# A minibinder against acyl-homoserine-lactone synthase, side chain by side chain

The surface this binder covers on acyl-homoserine-lactone synthase from Hyphomicrobiales is built from a helix, stretches of strand and neighbouring loops. Methionine, tryptophan, leucines and prolines give it a hydrophobic character, mixed with glutamines and a few charges. The 94-residue minibinder meets it mainly through helices 3 and 4.

Target sequence: MAHVQIINSSNSHLFEDLLEQTYRLRHQVFVEERGWRDLARPDGREIDQFDDEAATYLIAVDGDRVVGGQRLYPSTRPHMMSEVFSHLVQRDLPVGPDIVEVTRYFVAKERRFGRTDCMMLAAVMEYCLDEGISAMTAVVEMWWLPRWQQAGFVTRPLGLPVEIEGQDCLAVEILVREETLARVSRLAGLKGSVLRRTGLATDEAALRLSSRQS

Starting binder: SKSIFELAKEVIEELREKFPGIPEEEISEEQREELKEIIEQIEELVDEGEERGELTQEQIDEIQMKIISFMVETGFNAEERQFALKVIQKLQDL

Structure prediction before any mutation:
């Protein structure tokens, strides 16, 4: 029943409710729970400059409810690590058409540290494999790292840990690997893909081929 | 002017000194065994590199991430964090 919907500029018109829930949950998690007050907005949504047409969202959905999400952004555009967190980067910042930045990872409070997290980790790895992405970059709170290591994530530090708003954070490169997808899927008991591609351009290409053949 | 292997062995010694000093009520027996395994894995990587005469960048990255995981699991205080960060920095500079 739960799945991960891919949402980008080509299908976002079909998922306005899921995106609305996502922005409100991001406000609850990042502003209200984690205290990132510079992100606060009067409307109770957390939206920043990288929520533009280039963003891809992987949104965990259970019934009509968003239970988790994360945002992927092209490393070839100005992005959060290059524009906001460059001081965490002491090696060459990975940039390329096969490298994306992952930000705004969240899971609804009642679903944390369980199957939903595993679904989200499997989903991002599967998405990246399908898209030919070789690596992800992220700024992570260090307390997450043992969980990622146990899930089989291969991470490389891009710099030293830096305290941000009372939390030790690290810029990392995360390798995209089929072995990691397989391990996360086994640990979580996933029977197959959790991704949903409803309304994406891939469906459009298939429709054009079908139209020409008929 | 220390070799990378001398630096790595100093890291192992510092981690071993910290490990017995962690109060039993602050970490579970499972966490304590996991931390012991982390130290052993670092030693194994260093020993393998010393036998070959080099540590690859991939091995250095793995050692750094294991040290970071150790810090997270033990809840290092401010002084302990500064030491671990200096060690991680020295490994990055190699």
């Amino acid at each position: 029943m739960a799945h991960v919907q891919i949402i980008n500029s080509s299908n976002s018109h079909l998922f306005e409710d899921l995106l609305e829930q996502t922005y409100r949950l991001r406000h609850q998690v990042f502003v209200e729970e984690r205290g990132w007050r510079d992100l606060a907005r009067p409307d109770g949504r957390e939206i920043d400059q990288f929520d533009d047409e280039a963003a891809t969202y992987l949104i965990a959905v259970d019934g009509d409810r968003v239970v988790g999400g994360q945002r992927l952004y092209p490393s070839t555009r100005p992005h959060m690590m290059s524009e906001v967190f460059s001081h965490l980067v002491q090696r060459d910042l990975p940039v390329g058409p096969d490298i994306v930045e992952v930000t705004r990872y969240f899971v609804a409070k009642e679903r944390r540290f369980g199957r939903t997290d595993c679904m989200m980790l499997a989903a991002v790895m599967e998405y990246c494999l399908d898209e030919g992405i070789s690596a992800m970059t992220a700024v992570v709170e260090m307390w997450w790292l043992p969980r990622w290591q146990q899930a089989g994530f291969v991470t490389r530090p891009l710099g030293l840990p830096v305290e941000i708003e009372g939390q030790d954070c690290l810029a990392v490169e995360i390798l995209v690997r089929e072995e990691t997808l397989a391990r996360v899927s086994r640990l979580a008991g996933l029977k197959g893909s959790v991704l949903r591609r409803t309304g994406l351009a891939t469906d459009e290409a298939a429709l054009r081929l079908s139209s020409r053949q008929s | 002017s220390k070799s990378i292997f001398e630096l790595a062995k100093e890291v192992i010694e510092e981690l071993r000194e910290k490990f017995p000093g962690i109060p039993e009520e602050e970490i579970s027996e499972e966490q304590r065994e996991e931390l012991k395994e982390i130290i052993e894995q670092i030693e194994e990587l260093v020993d393998e590199g010393e036998e070959r005469g080099e540590l690859t960048q991939e091995q250095i990255d793995e050692i750094q991430m294991k040290i970071i995981s150790f810090m997270v699991e033990t809840g290092f205080n401010a002084e302990e964090r500064q030491f671990a960060l200096k060690v991680i920095q020295k490994l990055q500079d190699l």

Every structure here, and every verdict on whether binding rises, falls or holds, is computed rather than measured. Each candidate is made from the baseline, the best design so far, and compared with it. Target residues are labelled as such; all others belong to the binder.

## Helix 2 and the face of helix 3

How does p.Glu34Lys compare with the starting design in affinity?

Prediction: It is a close match. Glu34, on helix 2, only grazes target Gln150, and lysine makes no lasting contact. So marginal a position seems able to take either charge. The baseline stays.

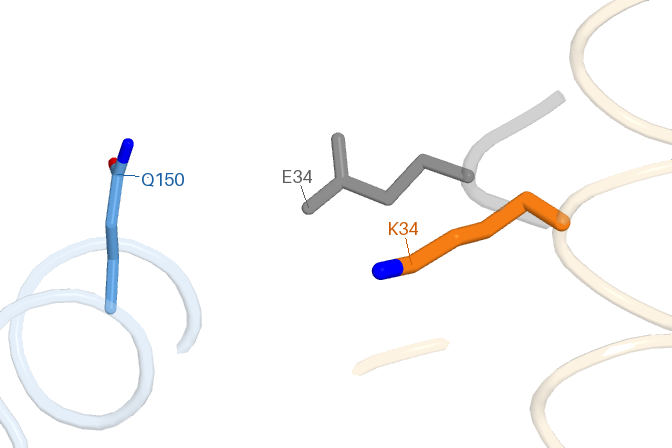
p.Glu34Lys beside target Gln150, with the old side chain gray, the new one orange and target residues blue. In every panel, a dashed line is a polar contact in that particular model; a bond that most other predictions lack is treated as absent in the text.

Is it true that p.Asp47Asn with p.Asp61Ala leaves binding unaffected?

Prediction: Yes, essentially. Position 47, on helix 2, has no steady target partner in either form. On helix 3, Asp61 forms a salt bridge with target Arg91 and rests against target Arg156 and Pro157, while alanine keeps only the Arg156 contact. The bridge appears dispensable, perhaps because water competes for its charges. Neither mutation is kept.

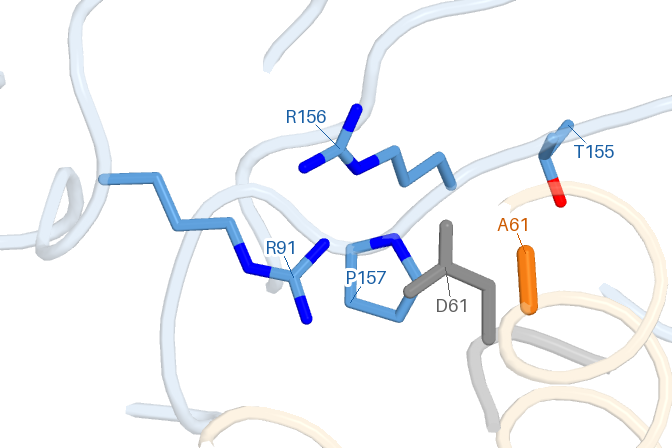
p.Asp61Ala with target Arg91, Thr155, Arg156 and Pro157.

Is the binder worse after p.Ile68Arg?

Prediction: Yes, it is expected to bind worse. Ile68, on helix 3, lies against target Leu170. The arginine candidate cannot be placed reliably, so its contacts are unknown, but a charge probably suits this hydrophobic patch poorly. Isoleucine stays.

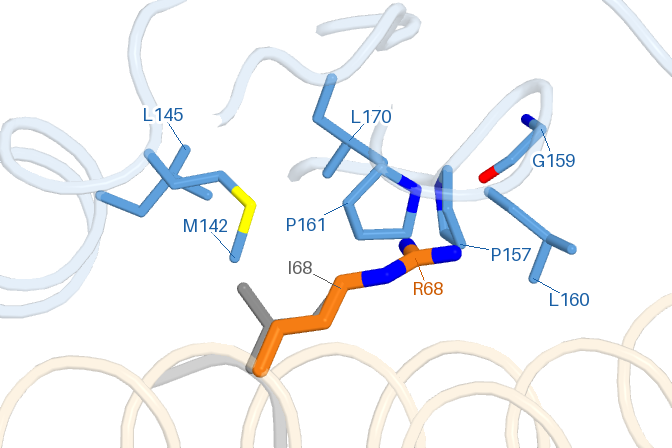
p.Ile68Arg laid onto the baseline pose, near target Met142, Leu145, Pro161 and Leu170.

Does p.Glu73Gln hurt or help binding?

Prediction: Neither. Glu73, on helix 3, sits against target Pro146, and glutamine offers a similar shape without the charge. That suggests the charge matters little, though this candidate's pose is uncertain. The baseline is unchanged.

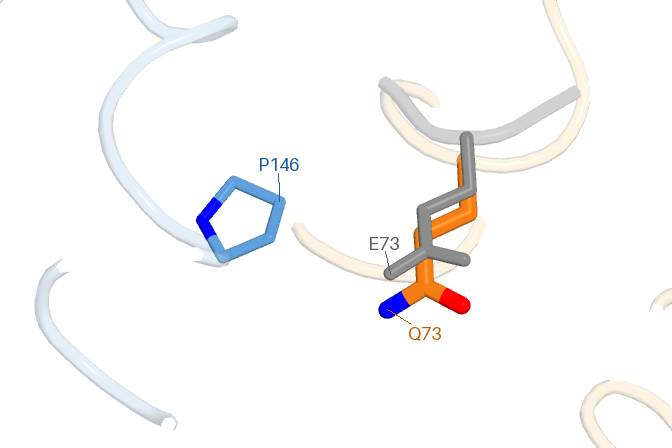
p.Glu73Gln beside target Pro146.

How does p.Ile68Leu measure up against the baseline?

Prediction: It outperforms it. Where isoleucine touches target Leu170, leucine reaches target Met142 and Pro161. The two side chains are equal in size, but leucine branches one carbon farther from the backbone, which may fit this nonpolar surface better. It also generally favors a helix more. Leu68 is carried forward.

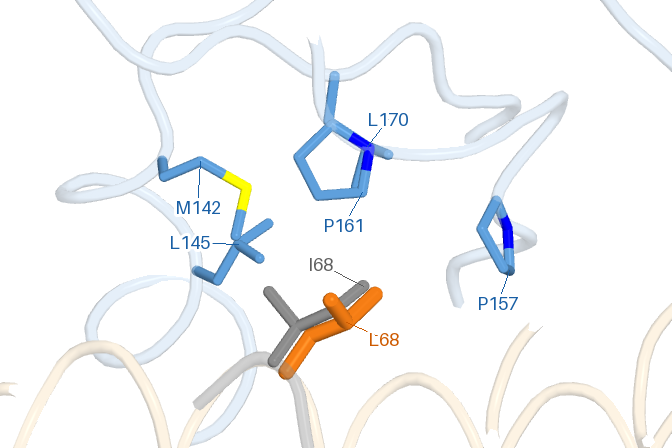
p.Ile68Leu among target Met142, Leu145, Pro157, Pro161 and Leu170.

## Helix 4 and its neighbours on helix 3

Would p.Gln89Asn leave binding as it is?

Prediction: No, modelled binding drops. Gln89, on helix 4, brushes target Gln90 and Leu160, and the shorter asparagine settles against that leucine. Elsewhere, Gln64 gains a hydrogen bond to target Arg91 and Leu68 picks up target Leu170, but Gln92 loses both its packing and its backbone hydrogen bond with target Gly159. That loss may outweigh the gains. Gln89 stays.

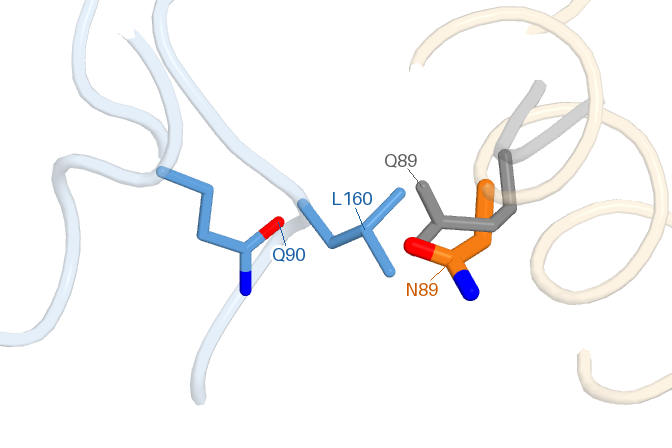
p.Gln89Asn with target Gln90 and Leu160.

Do p.Ser69Asp and p.Ile88Val together make a worse binder?

Prediction: Yes, a far worse one. Ser69, on helix 3, lightly touches target Leu145, Pro146 and Gln149, while Ile88, on helix 4, leans on target Leu160. No dependable pose emerges for the candidate. A charge beside nonpolar residues could be costly, as could trimming a hydrophobic contact, and the two effects cannot be separated. Both mutations are dropped.

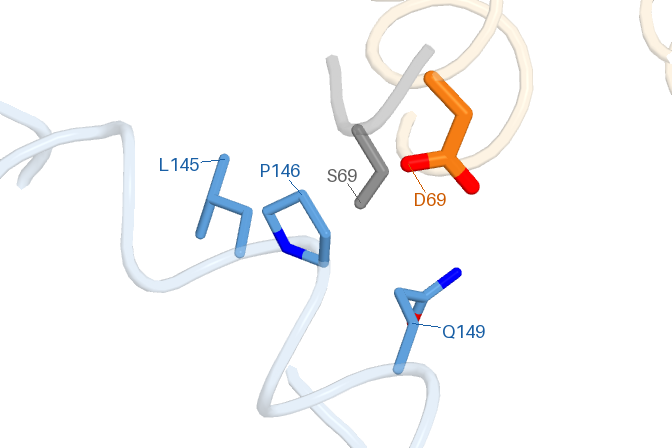
p.Ser69Asp laid onto the baseline pose, beside target Leu145, Pro146 and Gln149.

Does p.Arg81Tyr help or hurt?

Prediction: It hurts badly. Arg81, on helix 4, forms a salt bridge with target Asp168, which neutral tyrosine cannot reproduce. Losing that pairing is a plausible cause, although the candidate's position on the target is unresolved. Arg81 stays.

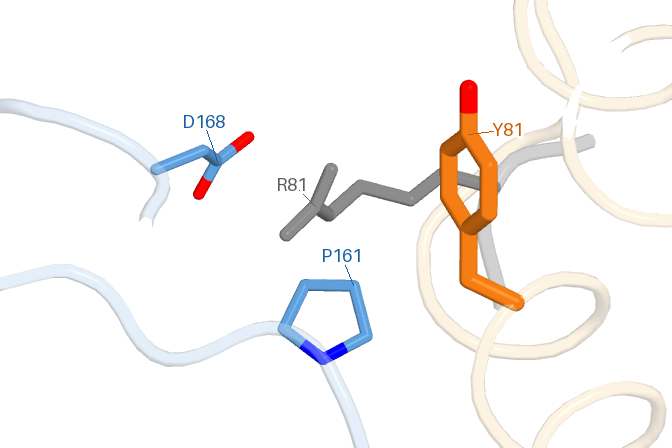
p.Arg81Tyr laid onto the baseline pose, with target Pro161 and Asp168.

How does p.Glu73Ile with p.Gln92Met compare with the baseline?

Prediction: It outperforms it by a wide margin. Ile73 keeps the contact with target Pro146, now offering a nonpolar partner to the ring. On helix 4, Met92 gives up glutamine's hydrogen bond to the backbone of target Gly159, but still touches that residue and adds target Gln90, Arg91 and Pro157. Glu34, Leu68 and Val72 also gain packing against target Gln150, Leu170 and Trp143, respectively. Broader packing probably helps, though neither mutation can take the credit alone. Both enter the baseline.

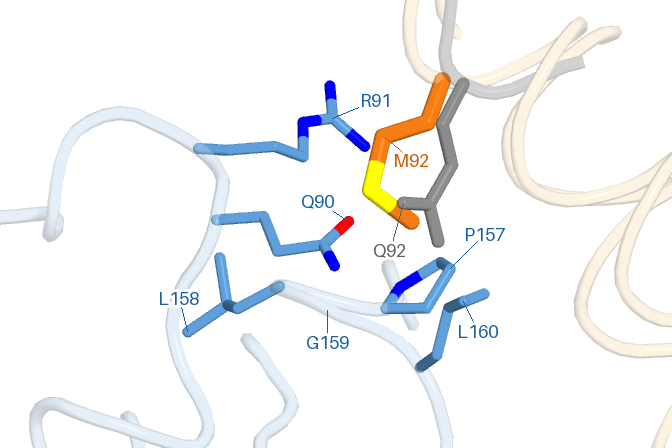
p.Gln92Met with target Gln90, Arg91 and Pro157 through Leu160.

## Around the target's loops and helix

Is binding unaffected by p.Gln57Asp?

Prediction: Yes, essentially unaffected. Gln57, on helix 3, skims target Arg91 and Arg156, and aspartate engages neither despite its complementary charge. Contacts shift elsewhere, including the loss of a salt bridge from Asp61 to target Arg156, with little net effect. The mutation is not kept.

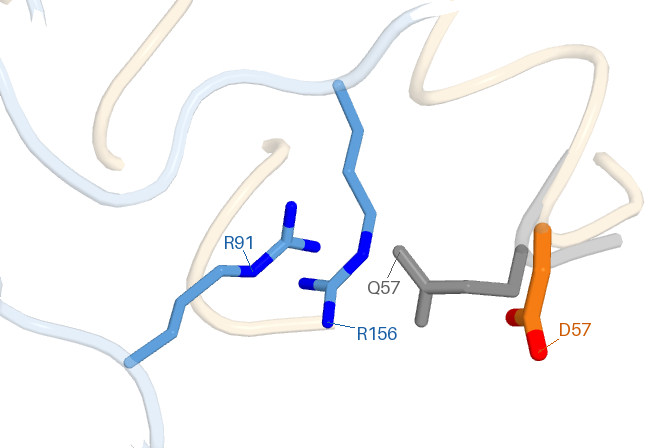
p.Gln57Asp near target Arg91 and Arg156.

Is the binder worse with p.Glu34Pro and p.Met92Arg?

Prediction: Yes, computed binding is weaker. Pro34 loses glutamate's hydrogen bond and packing with target Gln150. Arg92 hydrogen-bonds to target Gln90 and lies against it, but abandons target Arg91, Pro157 and Gly159, while Gln89 loses its own bond to target Gln90. Despite some new packing elsewhere, proline may disturb helix 2, or arginine may cover the loops too poorly. Neither is kept.

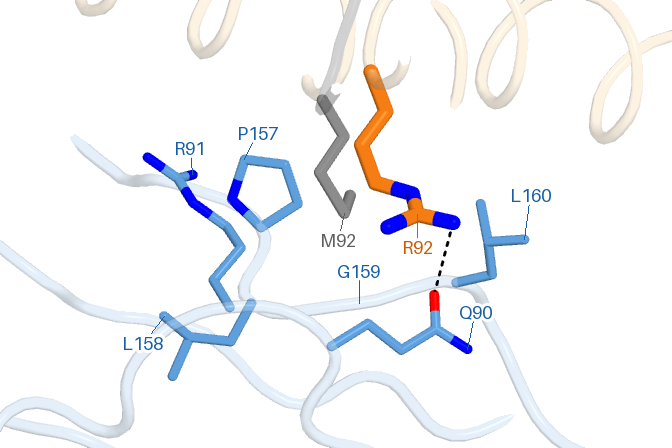
p.Met92Arg with target Gln90, Arg91 and Pro157 through Leu160.

Does p.Val72Leu hurt binding or help it?

Prediction: It hurts greatly. From helix 3, both valine and leucine touch target Met142, Trp143 and Pro146, and the only loss is Glu34's packing against target Gln150. The contacts do not explain so large a drop; the site may be too snug for an extra carbon. Val72 stays.

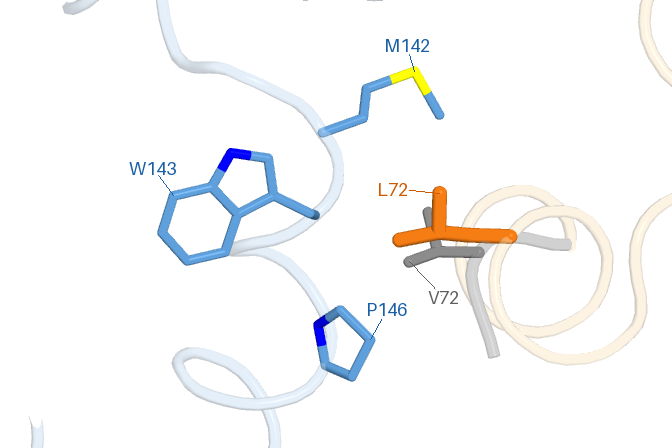
p.Val72Leu against target Met142, Trp143 and Pro146.

Where does p.Met92Leu stand relative to the baseline?

Prediction: It falls short. Leucine retains target Arg91 and Gly159 and adds target Leu160, but lets go of target Gln90 and Pro157. Being hydrophobic seems insufficient here, and the shorter, branched side chain may lack methionine's reach. Met92 stays.

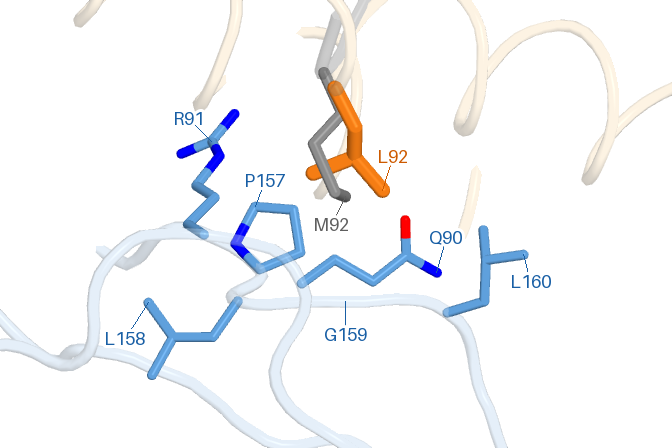
p.Met92Leu with target Gln90, Arg91 and Pro157 through Leu160.

Is it true that p.Met92Phe leaves binding unchanged?

Prediction: Yes, near enough. The ring loses target Gln90 but spans target Arg91, Pro157, Leu158, Gly159 and Leu160. Like methionine, it covers more of this surface than leucine does, which may be why it is an adequate substitute. The baseline keeps Met92.

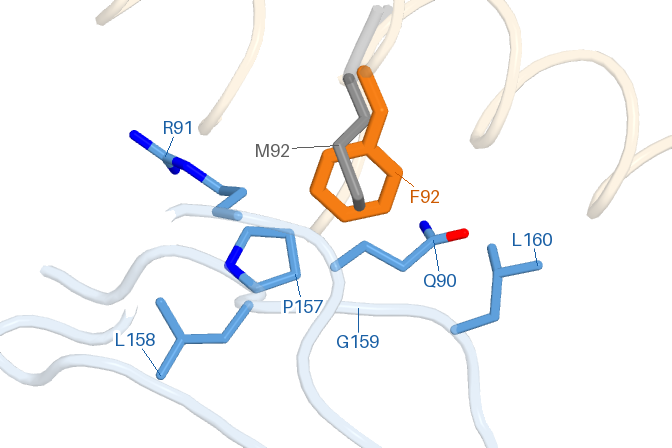
p.Met92Phe with target Gln90, Arg91 and Pro157 through Leu160.

Does p.Ile73Phe make a worse binder than the baseline?

Prediction: Yes, it is expected to bind worse. Both side chains touch only target Pro146, so the contacts offer no clear cause. The aromatic ring adds bulk without finding another partner and may fit less comfortably. Ile73 stays.

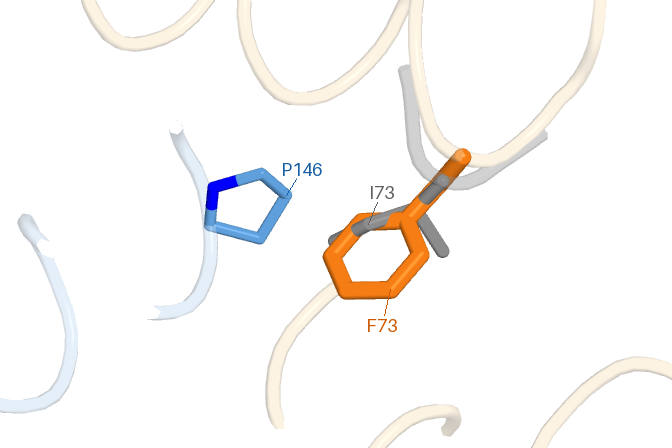
p.Ile73Phe beside target Pro146.

## Helix 1 and the middle of the interface

Does p.Ala8Val hurt or help?

Prediction: It helps. Neither residue at this helix 1 position has a steady contact with the target. Elsewhere, Met65 gains target Arg156, Asp61 loses its salt bridge to that arginine, and Val72 loses target Trp143. These shifts do not readily explain the gain; valine might act indirectly through the binder's own packing. Val8 is carried forward.

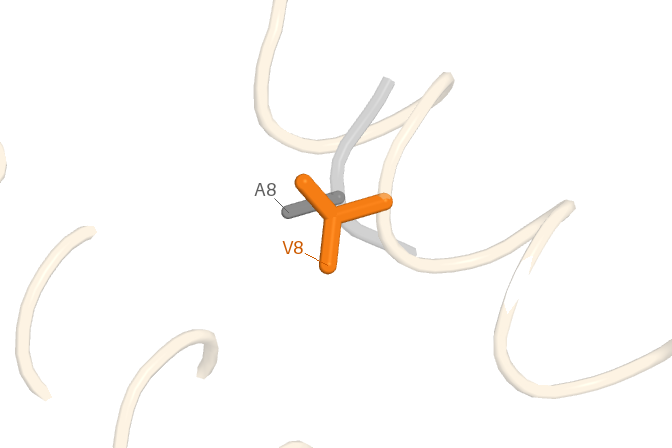
p.Ala8Val, with no target residue close enough to draw.

How does p.Gln64Arg compare with the baseline in affinity?

Prediction: It falls far short. Gln64, on helix 3, hydrogen-bonds to target Arg91 and rests on target Pro157. With arginine, the binder adopts a different pose, in which this residue meets target Leu160 instead. Repulsion between the two arginines, or the added length, could disfavor the original arrangement. Gln64 stays.

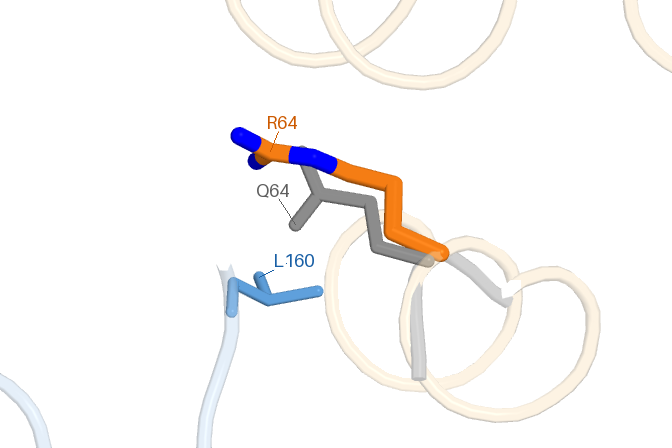
p.Gln64Arg near target Leu160, with the baseline binder laid onto the new pose.

Would binding be unaffected by p.Met65Gln?

Prediction: No, it would drop. Met65, on helix 3, spreads across target Leu145, Thr155, Arg156, Pro157 and Leu170. Glutamine instead hydrogen-bonds to the backbone of target Phe153 and Thr155 and lies against target Val154 and Thr155. Among other shifts, Glu34 loses target Gln150 and Leu68 loses target Met142. The new polar bonds apparently fail to repay the lost hydrophobic packing. Met65 stays.

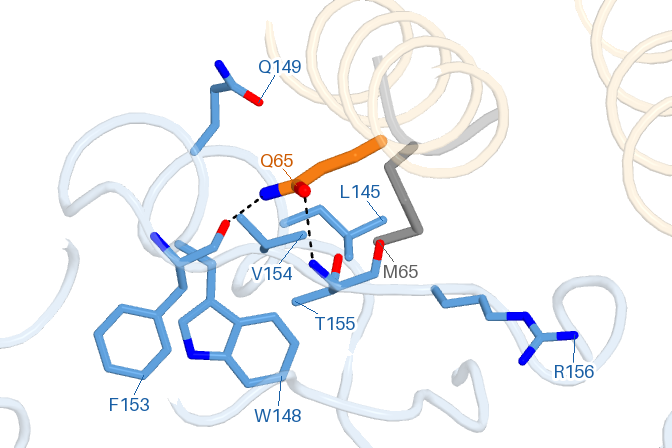
p.Met65Gln with target Leu145, Phe153, Val154, Thr155 and Arg156.

## The whole interface

The best design of the series carries p.Ala8Val, p.Ile68Leu, p.Glu73Ile and p.Gln92Met. It is predicted to bind far better than the start, and its interface is modelled with confidence.

Final binder: SKSIFELVKEVIEELREKFPGIPEEEISEEQREELKEIIEQIEELVDEGEERGELTQEQIDEIQMKILSFMVITGFNAEERQFALKVIQKLMDL

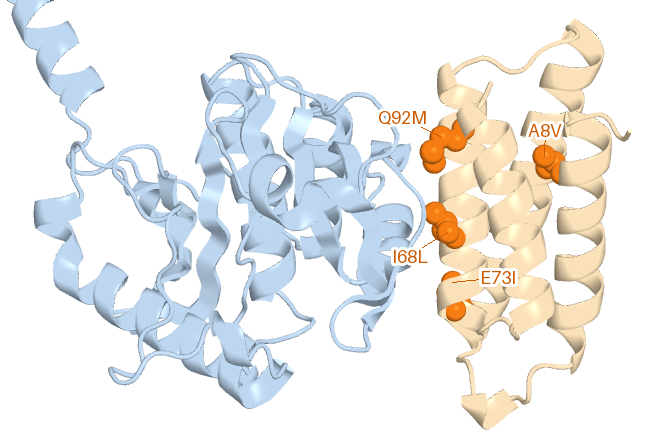
The final complex, with the target pale blue, the binder pale orange and side chains that differ from the start as orange spheres.

The predictions favor a closely fitted hydrophobic stripe on helix 3: Met65 over target Leu145, Pro157 and Leu170, Leu68 against target Met142 and Pro161, and compact Val72 and Ile73 around target Pro146. On helix 4, Leu85 and Ile88 cover target Pro161 and Leu160, and position 92 does best with a far-reaching nonpolar side chain, methionine or phenylalanine. Away from the interface, valine is preferred to alanine at position 8.

Among polar contacts, they favor keeping Arg81 opposite target Asp168, Gln64 beside target Arg91 and Gln89 beside target Gln90. Ser69 hydrogen-bonds to target Gln149, though its individual importance is untested. Positions 34, 47, 57 and 61 each tolerate a change of charge.

The predictions argue against arginine at 64 or 68, glutamine at 65, tyrosine at 81, extra bulk at 72 or 73, and shortening to asparagine at 89 or leucine at 92. Asp69 with Val88, and Pro34 with Arg92, are disfavored as pairs. On this surface, modelled binding appears to depend on the size and shape of each hydrophobic side chain as well as on its chemistry.